The target was a DUF424 family protein from Desulfurococcaceae, or possibly one domain of it.

Target sequence: MGSRVRVYVKRYEVQGEVVVAACDEDVLGLRLVDQEANVVLDIDPRFYKGDLVDIEKAVEVLSNATIGNIAGENIVRIAIDRGLVHPEAVLRVKGVPVAMFTRI

Starting antibody Fv, with VH and VL each numbered sequentially: VH: QVQLQQSGAELVKPGASVKLSCTPSGFNETVPIIQWVKQRPEQGLEWIGRINPKKGAQKYDPKFQGKATITADTSSNTAYLQLSSLTSEDTAVYYCASFNERESLGFALTYWGQGTTVTVSS VL: DIEMTQSPSSLGVSVGEKVTMSCKSSQNEALDELGRKQVAWYQQKPGQSPKLLIYWASGRMSGVPDRFTGTGSGTDFTLTISSVKAEDLAVYYCQQPFGRKVTFGAGTKLELK

Predicted starting complex, target first:
Amino acid sequence: MGSRVRVYVKRYEVQGEVVVAACDEDVLGLRLVDQEANVVLDIDPRFYKGDLVDIEKAVEVLSNATIGNIAGENIVRIAIDRGLVHPEAVLRVKGVPVAMFTRI
Amino acid sequence: QVQLQQSGAELVKPGASVKLSCTPSGFNETVPIIQWVKQRPEQGLEWIGRINPKKGAQKYDPKFQGKATITADTSSNTAYLQLSSLTSEDTAVYYCASFNERESLGFALTYWGQGTTVTVSS
Amino acid sequence: DIEMTQSPSSLGVSVGEKVTMSCKSSQNEALDELGRKQVAWYQQKPGQSPKLLIYWASGRMSGVPDRFTGTGSGTDFTLTISSVKAEDLAVYYCQQPFGRKVTFGAGTKLELK
């Protein structure tokens, strides 16, 4: 389904691991707080703000990651659809889905 | 009720080998990645390595390469830790631990086995 | 490699006292951002396996009393017990569960005076 949704993607090589951070354009810079769980998540541009690419390219990059870290409705949805993330492993904070996955 | 069941205590001689087991249960349709952790008497926790039992893929801390061999039985998803050429430095409790891919806790180690004590007599 | 430096190594306390222990990551700036949100805290009582208390630097596991608070900023992470109880006597480990290897701090032992 032709998607013009854009996603920030940033790739890291860390001690033999390929780590990819990605987030939807509209969640970059948000600070998300869940007071009951005492969880604070920052969608920090230093970690997430890489190349701004179309979502199909972002999923291709994520598919080659050994560790993925994603935030936002669009990138999390397609990651679930592609089997990278189990739906039950998604944390929602103030309506924003976030997930991490590993391919080891 | 999720469990990681480890094999029993071992008393072994220097120079010998030992093989420890860790069997997950209650993970439903998921197969957990099994981490191995060493703890010497009155000392801290040291990560040895991990295995994905479904894929057979391992990774080790470099300081345990040659000492530790991690394997798995794909039919039972049991993970094994073999320690070779045992010395007094190998006397420790060995834990297996895992996270559940269907939980949103990151990669934090939610589940721990009861530990297996290995004693290398001199 | 990532190092997690804990302090103090041991701490003598009285019941009801507030205590704070520290965990510092050695990562460079970019890797520090990746690792900071993954810090976990474990409690290990004598003769027992470690028990996960805190995930994502600050999230509290179900059943963990609210006197336990994890916080973190930059490379610095803390675990605070607002009013120590006798059952809190244990060794506490911080950990980065993420990356090429899983790295534990050396531990902070909490003892009664």

All structures and binding changes described here were computed predictions, not measurements.

The first variant combined VH G106Q with VL L34F and F98S. The glycine had no lasting contact, while L34 lay against target V19 and F47, and F98 against target V19 and I67. Compared with the starting design, the variant was expected to bind more weakly, and it was set aside. Q106 only brushed the target, F34 met target F47, I67, N69 and M100, and S98 made no lasting contact. Losing an aromatic ring from a hydrophobic patch may have contributed.

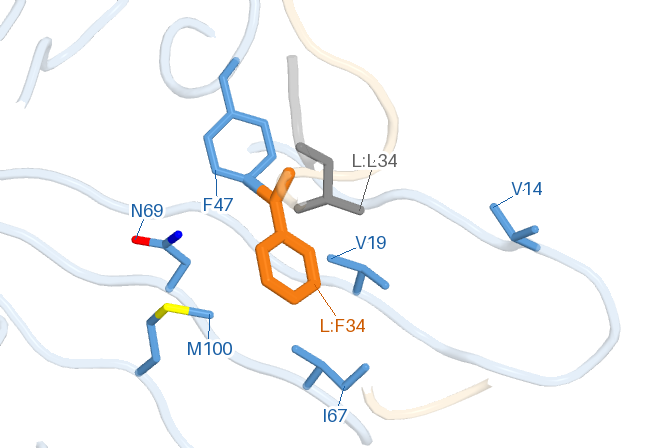
VL L34F is shown near target V19, F47, I67 and M100, with the old side chain gray, the new one orange and target residues blue. The close-ups each come from a single predicted structure, whose polar contacts are dashed; the text goes by what most predictions agree on, which may be fewer bonds.

R102H, S104V and G106K were made together in the third VH loop. R102 had hydrogen-bonded to target H86, S104 had rested against target A89 and L91, and G106 had no regular partner. The predicted outcome was a large gain, and this variant became the baseline. H102 stayed against H86 without the hydrogen bond, V104 kept the serine's neighbors, and K106 made no consistent contact in this model. Valine plausibly suited that nonpolar site better than serine, although the gain could not be assigned to any single substitution.

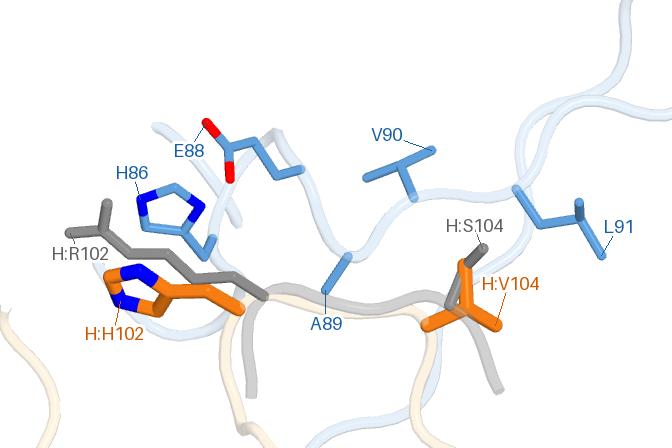
VH S104V and R102H are shown with target H86, A89 and L91.

VH V104E then replaced the valine beside target A89 and L91. The model suggested that this left the antibody binding far less tightly than the baseline. No reliable arrangement of the complex emerged. A carboxylate is costly to bury against nonpolar side chains, and nearby target E88 may also have repelled it.

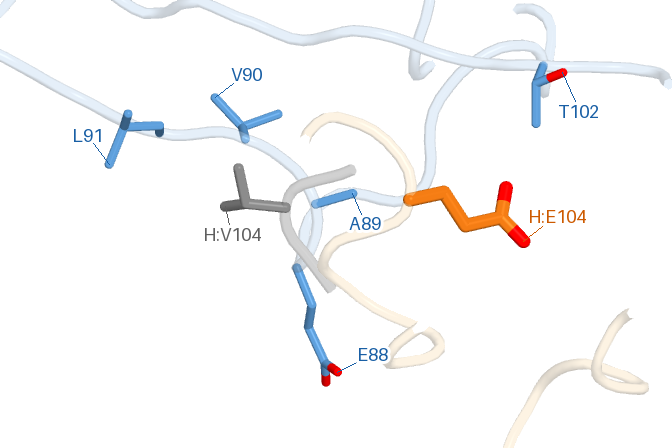
VH V104E is overlaid on the baseline complex near target E88, A89 and L91.

The next variant carried VH N52M and V104M with VL R60K. N52 had touched target I104, V104 had touched target A89 and L91, and the R60 backbone had hydrogen-bonded to that of target A37. The predicted interaction was greatly weakened, and the antibody could not be placed with confidence. Methionine may have been too long for the valine's site, but either accompanying substitution could have been responsible.

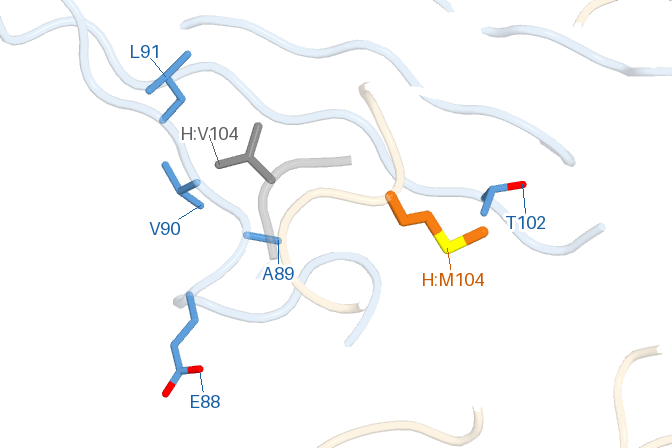
VH V104M is overlaid on the baseline complex near target A89 and L91.

VL R60W changed only the residue whose backbone paired with target A37. This variant was expected to bind much more weakly than the baseline. The tryptophan lay against target N38, but the A37 bond disappeared, as did the hydrogen bonds from VL S58 to N38. Although backbone bonds need no particular side chain, the bulky ring probably disturbed the alignment they required.

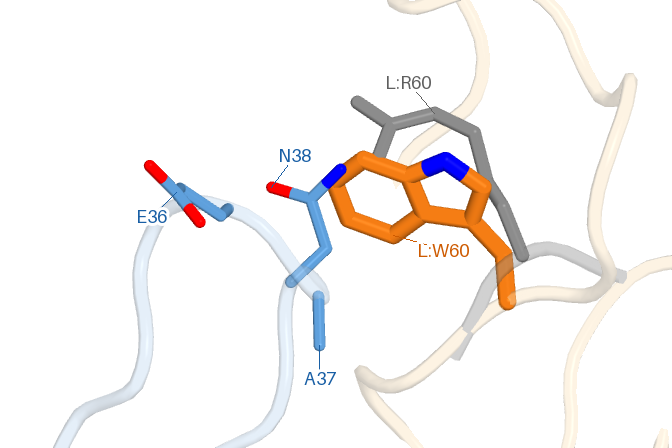
VL R60W is shown with target E36, A37 and N38.

VL R36D, W56V and F98T were tested together. R36 had sat near the like charge of target R46, W56 had covered target V39, L41, L91 and M100, and F98 had met target V14, V19 and I67. The computed result was a large loss, with no dependable binding geometry. Any relief of charge repulsion was perhaps outweighed by replacing aromatic rings with side chains too small to cover the same hydrophobic surface.

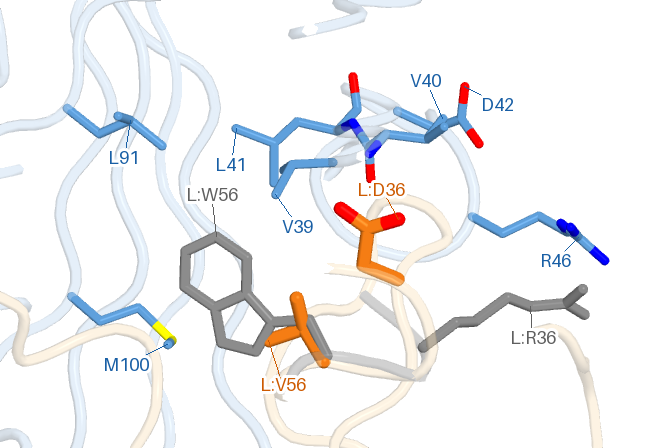
VL W56V and R36D are overlaid on the baseline complex near target V39, L41, R46 and L91.

Another VL variant combined A30V, G35S and S58E. A30 had grazed target V14, G35 had no stable contact, and S58 had hydrogen-bonded to target N38. By prediction, these substitutions left the antibody binding far less tightly. The complex was too uncertain to interpret. Each substitution added bulk, so crowding in the loops or disruption of the N38 bonds was a possible cause.

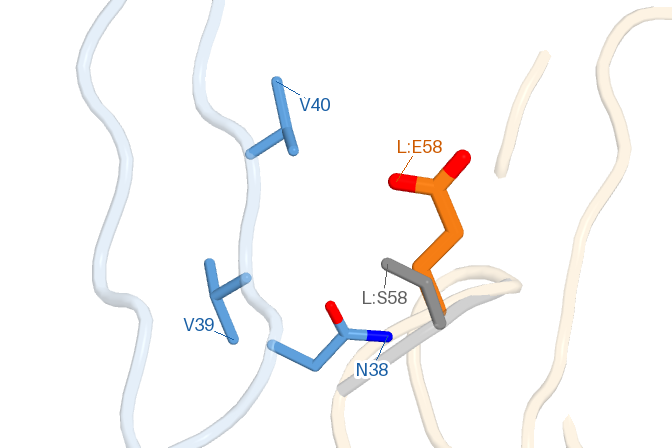
VL S58E is overlaid on the baseline complex near target N38, V39 and V40.

VL R100Q altered an arginine that had rested against target Q15. The modelled interaction was strengthened, and the substitution joined the baseline. The glutamine touched Q15 only lightly. Elsewhere, VL L34 gained contact with target I67 and VL R36 with target L41, while VL W56 lost target M100. The shorter, neutral side chain may have let neighboring loops settle more favorably, since its own contact did not explain the gain.

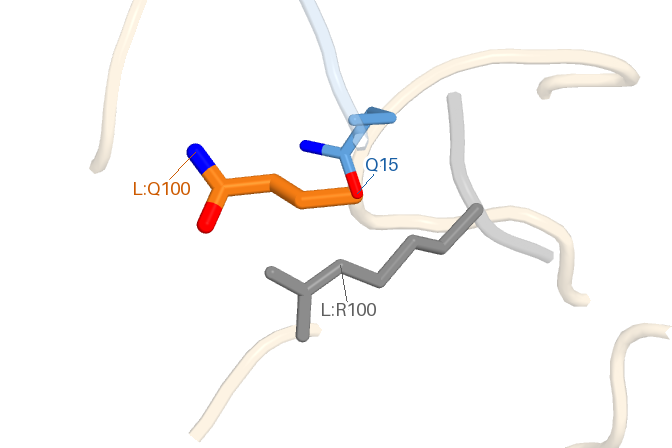
VL R100Q is shown beside target Q15, with the previous antibody overlaid on the new complex.

VL A30L, L31F and D32K changed consecutive residues, none of which consistently touched the target in the new baseline. Much weaker binding was expected of this variant. L30 reached target Y12, V14, V19 and F47, F31 skimmed target Q15, and K32 found no partner. The antibody also shifted, separating VH N52, K55 and V104 from target I104, R103 and L91, respectively. The new hydrophobic contacts apparently came at the expense of the VH fit.

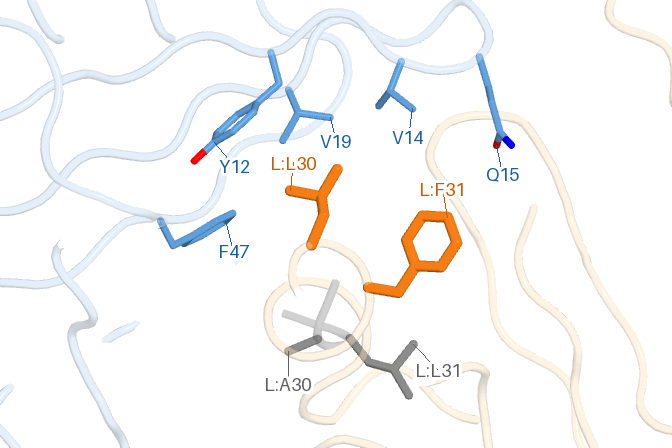
VL A30L and L31F are shown near target Y12, V14, Q15 and F47, with the baseline antibody overlaid on the new complex.

Leucines were next introduced through VL A30L, G59L and Q100L. A30 had no regular partner, G59 had lightly touched target A37, N38 and V39, and Q100 had grazed target Q15. The predicted outcome was a large loss. L30 brushed target V14 and F47, L59 met target V39, and L100 met target V14, Q15 and E17. The antibody moved, and the VL L34 and R36 contacts gained with R100Q disappeared, suggesting that the added bulk displaced a better fit.

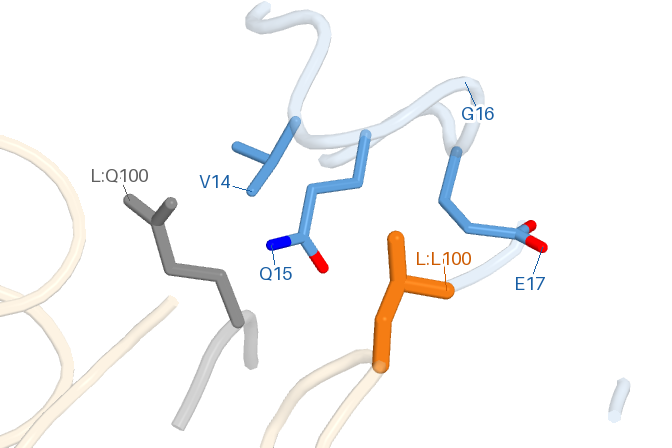
VL Q100L is shown near target V14, Q15 and E17, with the baseline antibody overlaid on the new complex.

VL A30L was then made alone, replacing an alanine with no lasting target contact. In the model, it left the antibody binding far less tightly, and no trustworthy placement was found. Leucine here was therefore sufficient for a large predicted loss, perhaps because the loop needed a small residue to hold its shape.

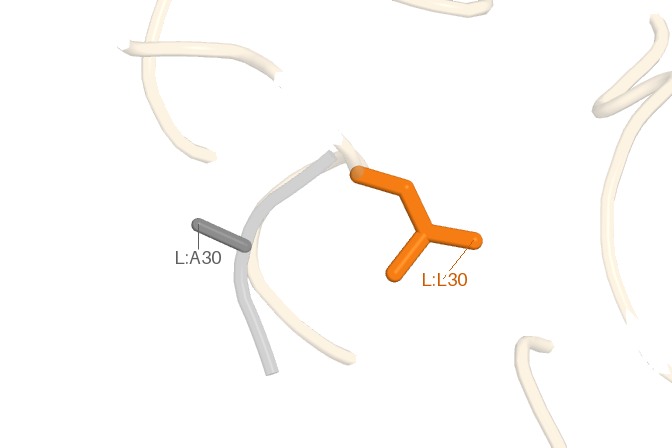
VL A30L is overlaid on the baseline complex, with no target residue close enough to be drawn.

VH A57K lengthened a side chain that had only skimmed target I104. The predicted interaction was preserved at about the same strength, and the baseline was retained. The lysine formed a salt bridge with target E17. Such a pair may do little more than repay the cost of displacing water and restraining a flexible side chain.

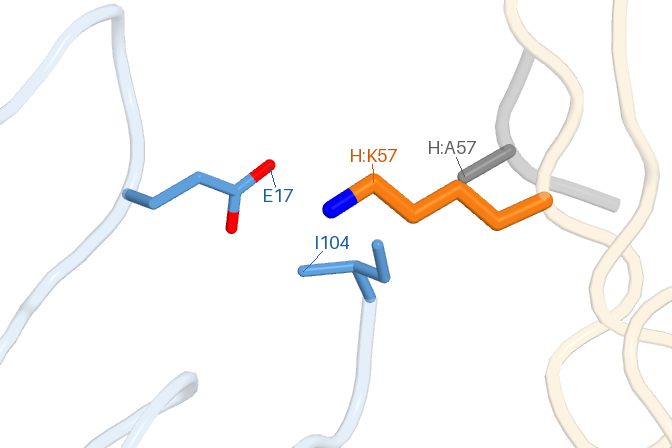
VH A57K is shown with target E17 and I104.

VL R36L, G59A and F98K formed the next variant. R36 had lain against target L41, G59 had brushed target A37, N38 and V39, and F98 had met target E17 and I67. The variant was expected to bind much more weakly than the baseline, and its position on the target was uncertain. Lysine might have complemented E17, but was probably a poor replacement for a ring against I67. Its effect was not isolated.

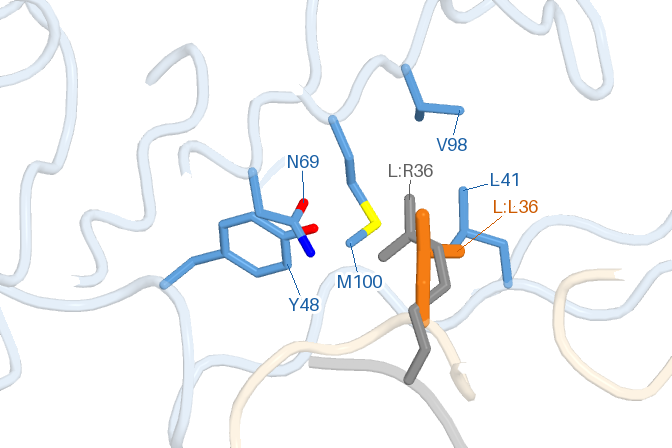
VL R36L is shown near target L41, Y48, V98 and M100.

VH A57M was combined with VL G35H and R36I. A57 had made slight contact with target I104 and G35 with target F47 and N69, while R36 had rested against target L41. The computed outcome was a large loss. M57 found no lasting partner, H35 met F47, and I36 met target M100. Neighboring VL L34 lost both its contact with target I67 and its backbone hydrogen bond to N69, so the substitutions beside it may have reshaped the loop.

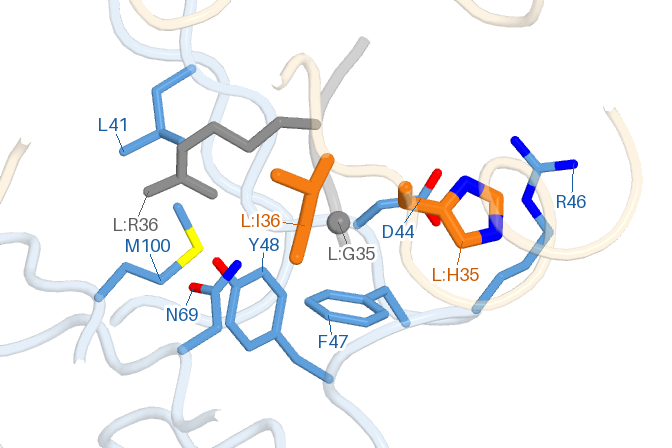
VL R36I and G35H are shown near target L41, F47, N69 and M100.

VH E103K reversed the charge of a residue that had grazed target E88 and A89. The prediction was that this left the antibody binding far less tightly. K103 did form a salt bridge with E88, and VL L31 and L34 gained contacts. However, VH V104 lost target A89, VH K55 lost its bond to the target R103 backbone, and VL E33 lost target V14. Forming the charge pair may have pulled the surrounding interface out of alignment.

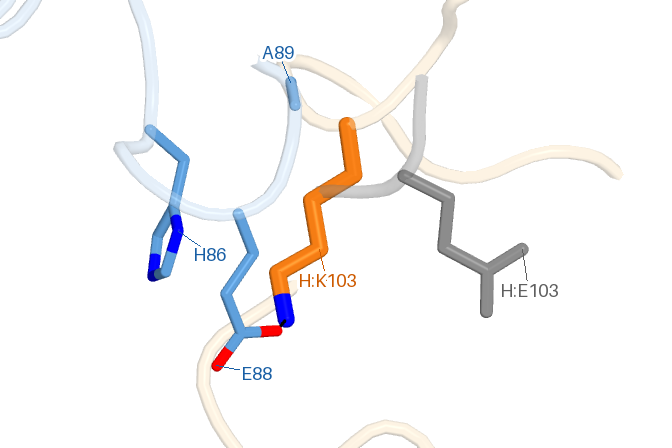
VH E103K is shown with target H86, E88 and A89.

VH H102F was made with VL R36H and S58K. H102 had touched target H86, R36 had touched target L41, and S58 had hydrogen-bonded to target N38. The modelled interaction was greatly weakened. No credible complex was obtained, leaving the cause unresolved, although a long side chain at VL 58 could again have disturbed the N38 bonds.

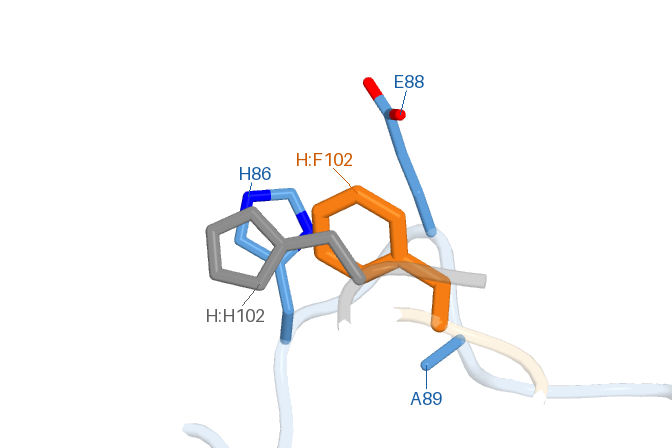
VH H102F is overlaid on the baseline complex near target H86, E88 and A89.

VH V104P replaced the valine against target A89 and L91. This variant was expected to bind much more weakly than the baseline. Proline kept both neighbors, and VH N52 gained a hydrogen bond to the target I104 backbone, but VL L34 lost target I67 and N69, and VL E33 lost target V14. Proline's constrained backbone may have altered the VH loop enough to affect the seating of VL.

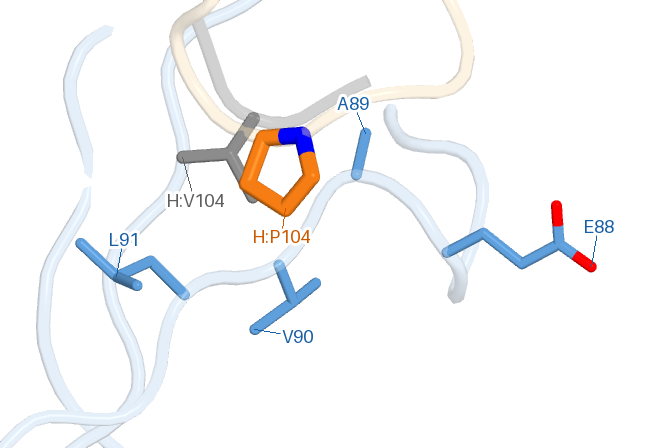
VH V104P is shown with target E88, A89, V90 and L91.

The best design overall carried VH R102H, S104V and G106K with VL R100Q. It had a confidently modelled interface and was predicted to bind far more tightly than the starting antibody.

Final sequence: VH: QVQLQQSGAELVKPGASVKLSCTPSGFNETVPIIQWVKQRPEQGLEWIGRINPKKGAQKYDPKFQGKATITADTSSNTAYLQLSSLTSEDTAVYYCASFNEHEVLKFALTYWGQGTTVTVSS VL: DIEMTQSPSSLGVSVGEKVTMSCKSSQNEALDELGRKQVAWYQQKPGQSPKLLIYWASGRMSGVPDRFTGTGSGTDFTLTISSVKAEDLAVYYCQQPFGQKVTFGAGTKLELK

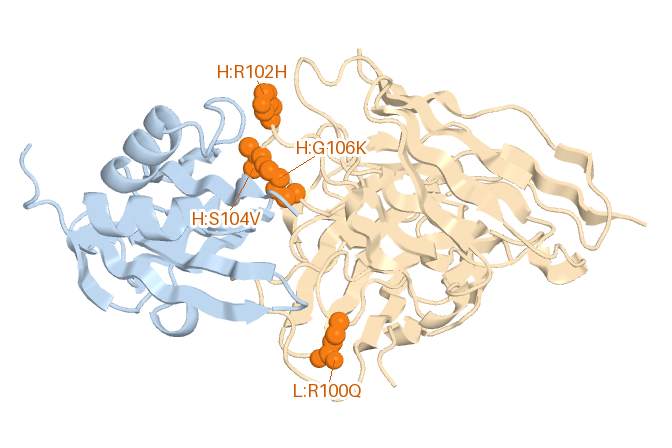
The whole final complex is shown with the target pale blue, the antibody pale orange and the substituted side chains as orange spheres.

For this target, the predictions favored hydrophobic coverage of its strands. VL W56 covered target V39, L41 and L91, VL L34 and F98 met target I67, and VH F107 spanned target I67, M100, T102 and I104. VH 104, against target A89 and L91, fared best as compact, nonpolar valine. Hydrogen bonds involving backbone atoms completed the fit, linking VL L34, S58 and R60 to target N69, N38 and A37, and VH K55, E101 and K106 to target R103, T102 and M100. Neutral glutamine was preferred to arginine at VL 100, and histidine at VH 102 was part of the best combination.

The predictions disfavored glutamate or proline at VH 104, leucine at VL 30 and tryptophan at VL 60. Replacing VL W56, S58 or F98 also accompanied losses, though always alongside other substitutions. New salt bridges brought no predicted benefit at VH 57 and came with a large loss at VH 103. Overall, the models favored side chains that fitted their sites while leaving the existing hydrophobic contacts and backbone bonds in place.